# Side-chain choices in a nanobody against a Holliday junction resolvase

The target is a Holliday junction resolvase from Bacillota, possibly a single domain of it, and the binder is a 125-residue nanobody.

Target sequence: MVEFTIHGELPNLNEIIAVSKKHWSSYSRMKKTYTHLVKLHARNLPKIEQADFEITWYCKDRRQDKDNVIAGQKFIFDGLVDAGVLINDGWSQIGDIKHTFEVDKKNPRVEVRIEEVS

Starting nanobody: QVQLVESGGGSVQAGGSLRLSCAASGNVEDIFAMGWFRQGPGKEREGVASIIPALDKTYYTDSVKGRFTISQDNAKNTIYLQMNSLKPEDTAMYFCAGRSLNYYDLLNPSDYDYWGRGTQVTVSS

Predicted starting complex, target first:
């Protein structure tokens, strides 16, 4: 079992859509920025061939719907691939994904628990 | 390594305007967010305005809302602080700062990794 924490919030679905509508390169910049952020938090993780994932979202409040929040998982998997933790984000590498939600106004964050499947 | 260089400070009468610039160089891909911070005489450094360049998303401390505007020029890796309707209490050393991680409070100086030397802003009554 391996885990890491991404401090702060990841973009939600509404933010992704809004950025995508501005300019063709705006989403590319967002993706690159947040992929790099996740890579930095994952830099010391071992290579994993296949895993189940538990992602706990510590939101600052309850104003965003849960389905909006979980869109941010895209950057988690992109970052794990870019860090070399996963070879890619396909069906062979990513098993089950569980999302859990908590509120922590003072310390919003995303905790990722990775359970390797062998 | 990231280097930050401020410019645009100076003296101005109350009600006047100044524009600060901060150019980033080096490993600028490590910068998630940038911001302006200030420190008045005998005071602790406080956040003024910050920006997440990738989202063009801005944040302001309450005392400067409506008066100050942070903006960016991505091609030059530069942020700006347009300061209008300046007051004597805005007198401070102004610092540009950058950070690589996404913490909750983008106006908290403790969470910033890269700092410029600062530029003095003096507002006389």
């Amino acid at each position: 079992m391996v885990e890491f924490t991404i401090h702060g919030e990841l973009p939600n679905l509404n933010e992704i859509i809004a950025v995508s509508k501005k300019h063709w390169s705006s989403y590319s910049r967002m993706k690159k920025t947040y992929t790099h952020l996740v890579k930095l938090h994952a830099r010391n993780l071992p290579k994993i061939e296949q895993a189940d994932f538990e992602i706990t979202w510590y939101c600052k409040d309850r104003r965003q719907d849960k389905d909006n929040v979980i869109a941010g998982q895209k950057f988690i998997f992109d970052g794990l691939v870019d860090a070399g933790v996963l070879i890619n984000d396909g069906w062979s590498q990513i098993g089950d994904i569980k999302h859990t939600f908590e509120v922590d106004k003072k310390n919003p964050r995303v905790e990722v628990r990775i359970e390797e499947v062998s | 390594q990231v280097q930050l260089v401020e410019s645009g400070g100076g003296s101005v009468q109350a009600g006047g305007s100044l524009r600060l610039s901060c150019a980033a160089s080096g490993n600028v891909e490590d910068i998630f967010a940038m911001g302006w911070f200030r420190q008045g005489p005998g005071k602790e450094r406080e956040g003024v305005a910050s920006i997440i360049p990738a989202l063009d998303k801005t944040y302001y401390t309450d005392s400067v809302k409506g008066r100050f505007t942070i903006s960016q020029d991505n091609a030059k890796n530069t942020i700006y602080l347009q300061m209008n309707s300046l007051k004597p209490e805005d007198t401070a050393m102004y610092f540009c700062a950058g950070r690589s991680l996404n913490y909750y409070d983008l106006l908290n100086p403790s969470d910033y990794d890269y700092w410029g030397r600062g530029t003095q802003v003096t507002v006389s009554s």

Numbering is sequential along each chain and follows no antibody scheme. All structures and binding effects here, however plausible, are computed rather than measured.

The starting design rests mainly on a helical face of the target. In CDR1, Asp30 hydrogen-bonds to target His36, and Phe32 lies against Thr33, Tyr34 and Leu37. In CDR2, Ala54 meets target Thr33, Leu55 meets Met30 and Tyr34, and Lys57 forms a salt bridge with Glu15. Framework Asn74 hydrogen-bonds to target Arg29. From CDR3, Leu101 reaches target Leu40 and His41, Tyr103 reaches His7, and Tyr104 reaches Pro108.

Each round compares one substitution with the reference, the best design up to that point.

## 1. Glu29→Asp

Set against the starting design, Glu29→Asp is predicted to bind better. In CDR1, the glutamate only grazes target His36, whereas the aspartate forms a salt bridge with target Lys32. The charge is unchanged, so the gain probably comes from where the shorter side chain places it. This variant becomes the reference.

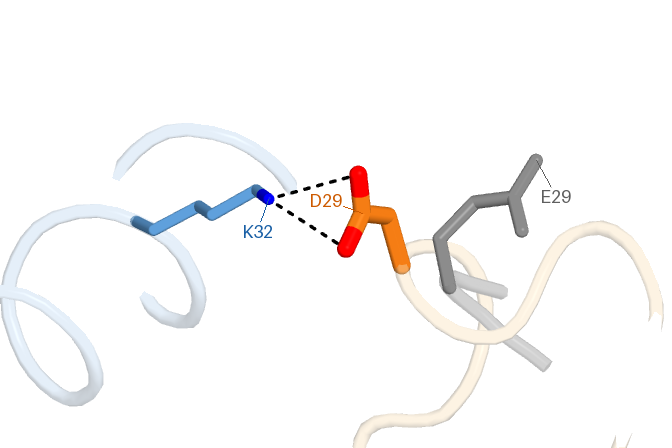
Glu29→Asp near target Lys32, with the old side chain gray, the new one orange and target residues blue. In every panel, a dashed line is a polar contact in that particular model; only those that persist from model to model count as bonds in the text.

## 2. Phe32→Tyr

The Phe32→Tyr change hurts predicted binding. The CDR1 phenylalanine sits against target Thr33, Tyr34 and Leu37, and the variant cannot be placed with confidence. Tyrosine adds only a hydroxyl, which may find neither room nor a partner on this largely nonpolar patch. Phe32 stays.

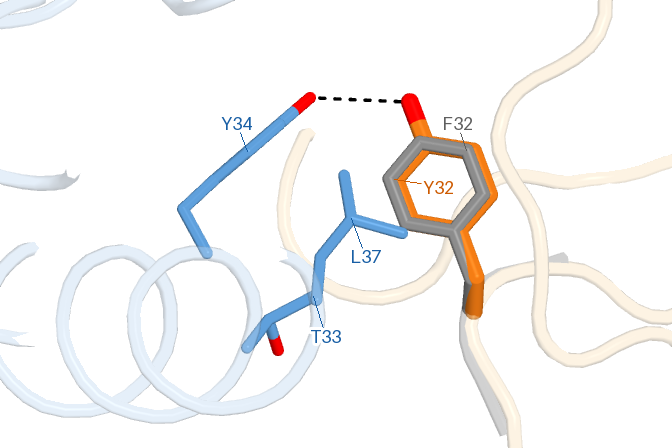
Phe32→Tyr with target Thr33, Tyr34 and Leu37.

## 3. Tyr103→Arg

With Tyr103→Arg, modelled binding is greatly diminished. The CDR3 tyrosine rests on His7, in a target strand, while the arginine variant has no dependable binding geometry. A long, positive side chain may be unwelcome on this lysine-rich target. The reference is unchanged.

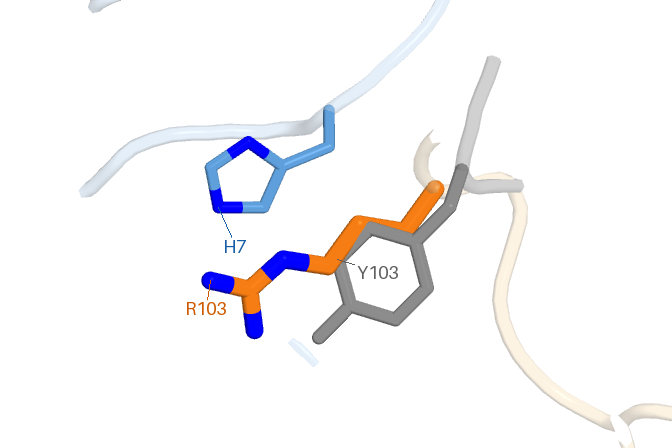
Tyr103→Arg beside target His7.

## 4. Leu55→Ile

Note that Leu55→Ile weakens the predicted affinity. In the current reference, this CDR2 leucine contacts target Tyr34; isoleucine contacts target Val19 instead. The two are equally large and similarly hydrophobic, which points to shape: branching nearer the backbone seems to steer the side chain away from Tyr34. We keep leucine.

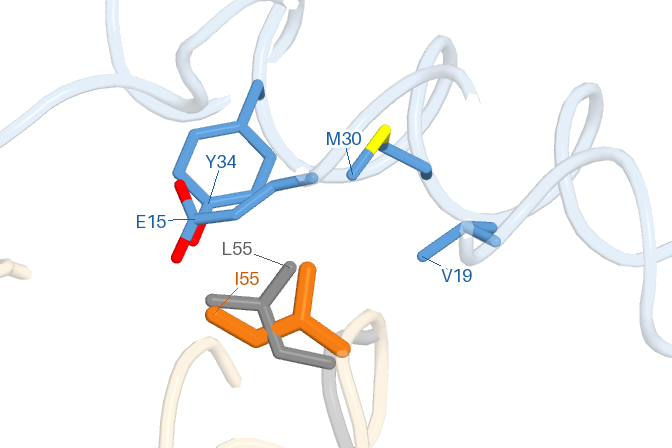
Leu55→Ile among target Glu15, Val19, Met30 and Tyr34.

## 5. Phe32→Trp

After Phe32→Trp, the binder is expected to bind much more loosely. No reliable arrangement replaces the phenylalanine's fit against target Thr33, Tyr34 and Leu37. Together with the tyrosine result, this suggests a snug site, where the more the ring is enlarged, the greater the cost. Phe32 remains.

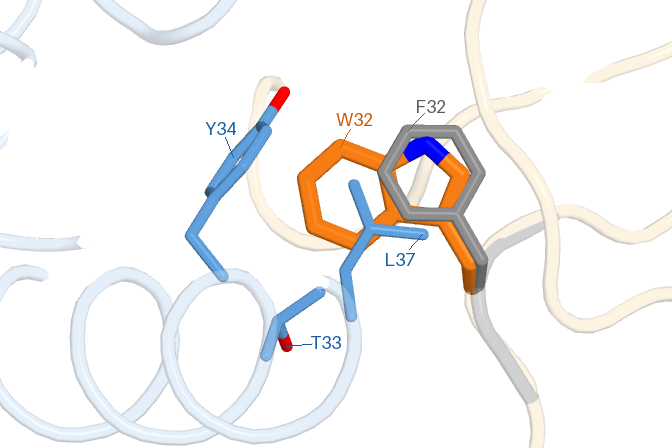
Phe32→Trp, laid onto the earlier design's pose, with target Thr33, Tyr34 and Leu37.

## 6. Tyr103→Lys

Our calculations indicate that Tyr103→Lys disfavors complex formation. The tyrosine's contact with target His7 gives way to an uncertain placement of the binder. The penalty is smaller than for arginine, but both results are consistent with a region that dislikes positive charge. The substitution is dropped.

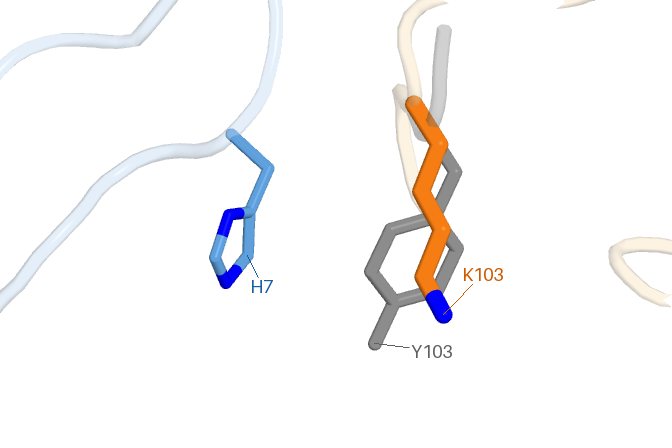
Tyr103→Lys beside target His7.

## 7. Tyr103→Phe

Compared with the reference, Tyr103→Phe is computed to be worse. Both rings lie against target His7, so the contacts do not explain the difference. Losing the hydroxyl makes the side chain less polar, which may suit this position poorly. The reference stands.

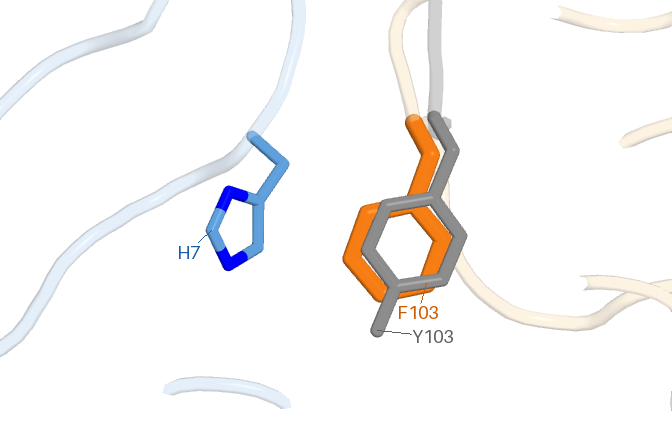
Tyr103→Phe beside target His7.

## 8. Ala54→Leu

The Ala54→Leu change badly hurts predicted binding. In the reference, the methyl of this CDR2 alanine nestles against Met30 and Thr33 on a target helix. With leucine, the complex is no longer confidently modelled. The likely cause is crowding, since a close contact made by a tiny residue can leave no space for a larger one. Alanine is retained.

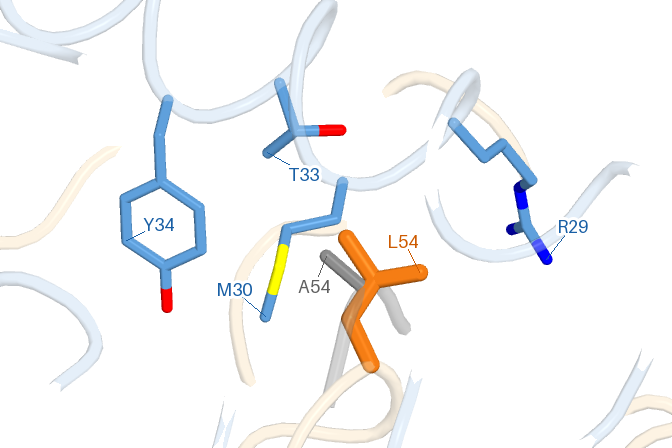
Ala54→Leu with target Arg29, Met30, Thr33 and Tyr34.

## 9. Asn102→Ala

For the Asn102→Ala mutant, computed binding falls sharply. This CDR3 asparagine hydrogen-bonds to the backbone of target Glu9 and leans on Leu37, while its own backbone bonds to that of target Gly8. The variant's position on the target is unresolved. Alanine could in principle keep the backbone pairing, so the asparagine side chain is probably what anchors the loop. Asn102 stays.

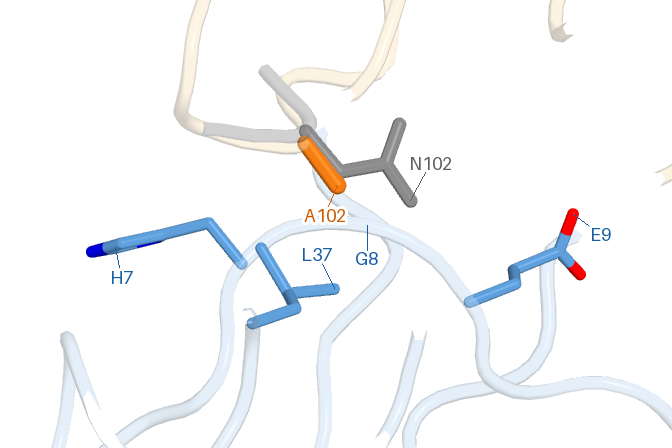
Asn102→Ala with target His7, Gly8, Glu9 and Leu37.

## 10. Ser100→Asn

Ser100→Asn lowers the predicted affinity for the target. The CDR3 serine only brushes target Leu37 and Leu40, and the variant yields no trustworthy model of the complex. A bulkier polar amide may fit badly beside these leucines, or may disturb the loop's shape. We keep serine.

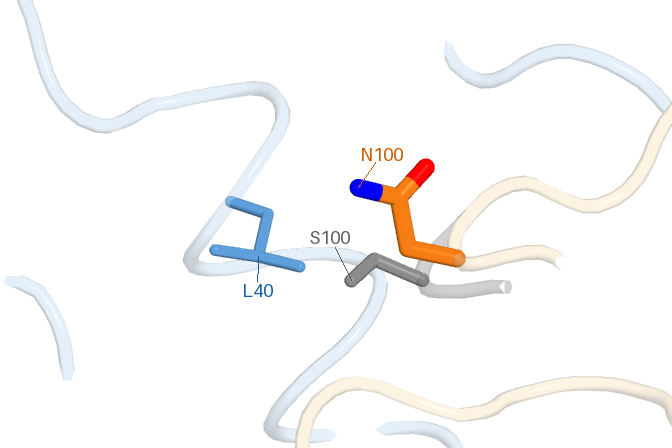
Ser100→Asn near target Leu40.

## 11. Lys57→Arg

After Lys57→Arg, the nanobody is expected to hold the target more loosely. In the current reference, this CDR2 lysine lies near the like charge of target Lys60, whereas arginine forms a salt bridge with target Glu15. That looks like a favorable trade, so the contacts leave the outcome unexplained. Lysine is kept.

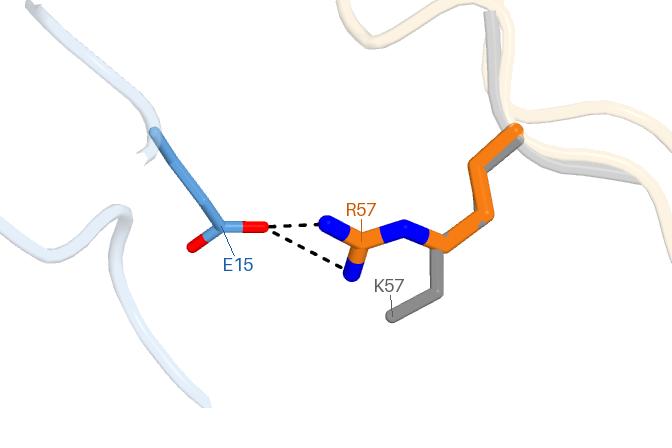
Lys57→Arg near target Glu15.

## 12. Asp56→Trp

The calculations indicate that Asp56→Trp favors complex formation. The CDR2 aspartate hardly reaches target Lys22, while tryptophan packs against it. Lysine has a long hydrocarbon stem beneath its charge, and covering that stem with a broad ring plausibly offers more than a poorly placed acid does. This variant, carrying Asp29 and Trp56, becomes the reference.

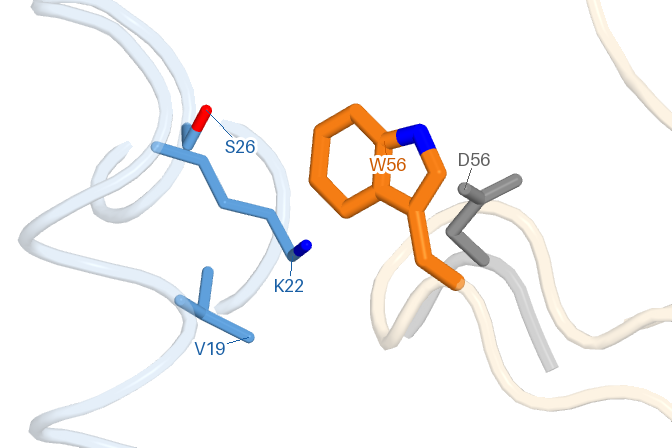
Asp56→Trp with target Val19, Lys22 and Ser26.

## 13. Leu55→Asn

Against the new reference, Leu55→Asn is predicted to bind worse. Leucine now sits among target Pro11, Met30 and Tyr34. Asparagine exchanges that packing for a hydrogen bond to Tyr34, and elsewhere the binder's Asn74 loses its hydrogen bond to target Arg29. The new polar contact apparently cannot repay these losses, and Leu55 stays.

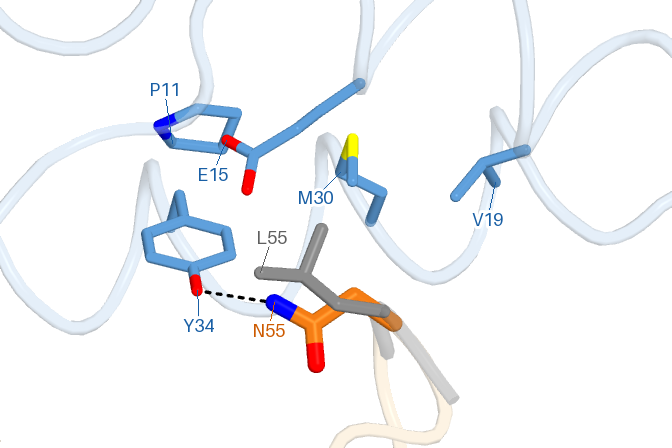
Leu55→Asn among target Pro11, Glu15, Val19, Met30 and Tyr34.

## 14. Leu55→Tyr

The Leu55→Tyr change is very damaging to modelled binding. Leucine's fit among target Pro11, Met30 and Tyr34 is replaced by no convincing pose. The ring is probably too large. Read alongside isoleucine and asparagine, this suggests a pocket selective for size, shape and nonpolar character together. The reference is unchanged.

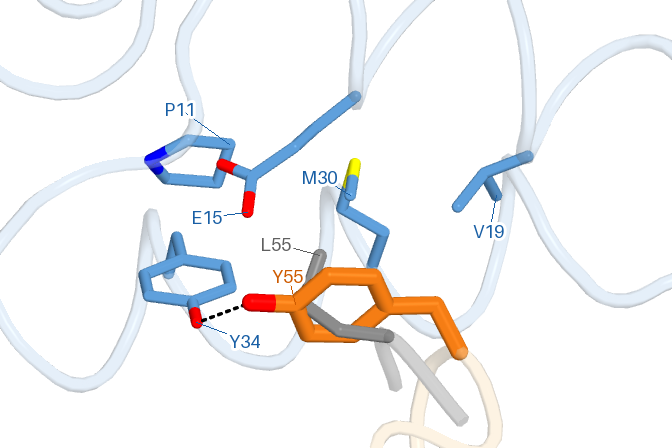
Leu55→Tyr among target Pro11, Glu15, Val19, Met30 and Tyr34.

## 15. Tyr103→Asp

With Tyr103→Asp, predicted binding is enhanced. Aspartate gives up the ring's packing on target His7 and only skims His7 and Gly8, but the binder's neighboring Asn102 now packs against target Gly8. A smaller residue may let CDR3 settle closer. A preference for polar, non-positive side chains would also fit the arginine, lysine and phenylalanine results, although aspartate forms no salt bridge. This variant becomes the reference.

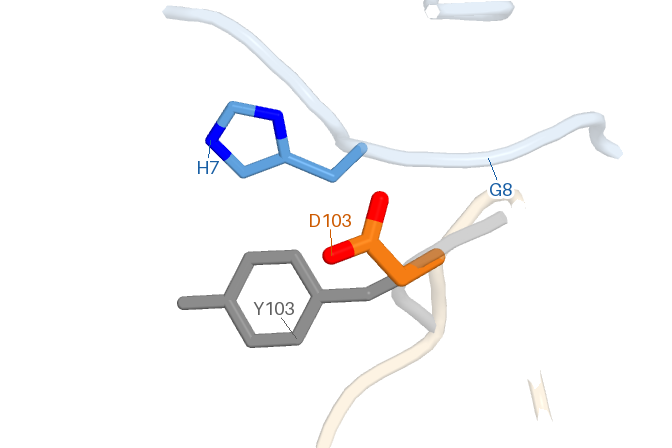
Tyr103→Asp with target His7 and Gly8.

## What this target wants from a binder

The best design carries Glu29→Asp + Asp56→Trp + Tyr103→Asp. It is predicted to bind far better than the start, with a confidently modelled interface.

Final nanobody: QVQLVESGGGSVQAGGSLRLSCAASGNVDDIFAMGWFRQGPGKEREGVASIIPALWKTYYTDSVKGRFTISQDNAKNTIYLQMNSLKPEDTAMYFCAGRSLNDYDLLNPSDYDYWGRGTQVTVSS

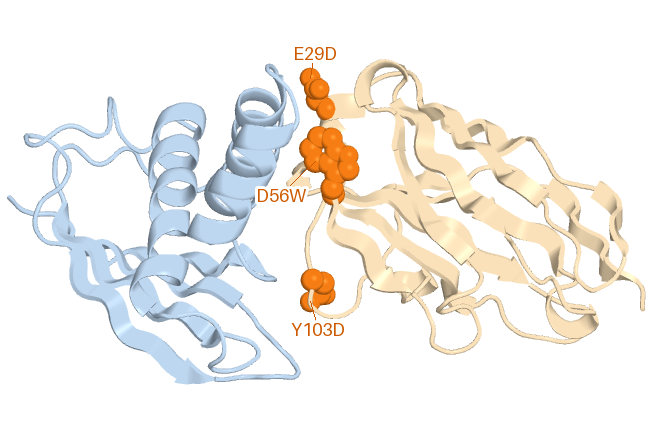
The whole final complex, with the target pale blue, the binder pale orange and side chains that differ from the start as orange spheres.

At the core, the predictions favor closely fitted nonpolar residues: Phe32 against target Thr33, Tyr34 and Leu37; a small Ala54 against Met30 and Thr33; and Leu55 among Pro11, Glu15, Met30 and Tyr34. In CDR3, they favor Asn102, whose amide can bond to the target's Glu9 backbone, with a small Ser100 nearby. Binder Leu101 on target Leu40, Tyr104 on Lys106 and Pro108, and Asn74 on Arg29 add support, but are untested by substitution.

Around this core, they favor a short acid at binder position 29 for target Lys32, a broad ring at 56 over target Lys22 and Ser26, and aspartate at 103. Lysine is preferred to arginine at 57, where it pairs with target Glu15 in the final model despite lying near Lys60.

The predictions argue against extra bulk at binder positions 32, 54, 55 and 100, altered branching or polarity at 55, removal of the amide at 102, and positive charge or a purely nonpolar ring at 103.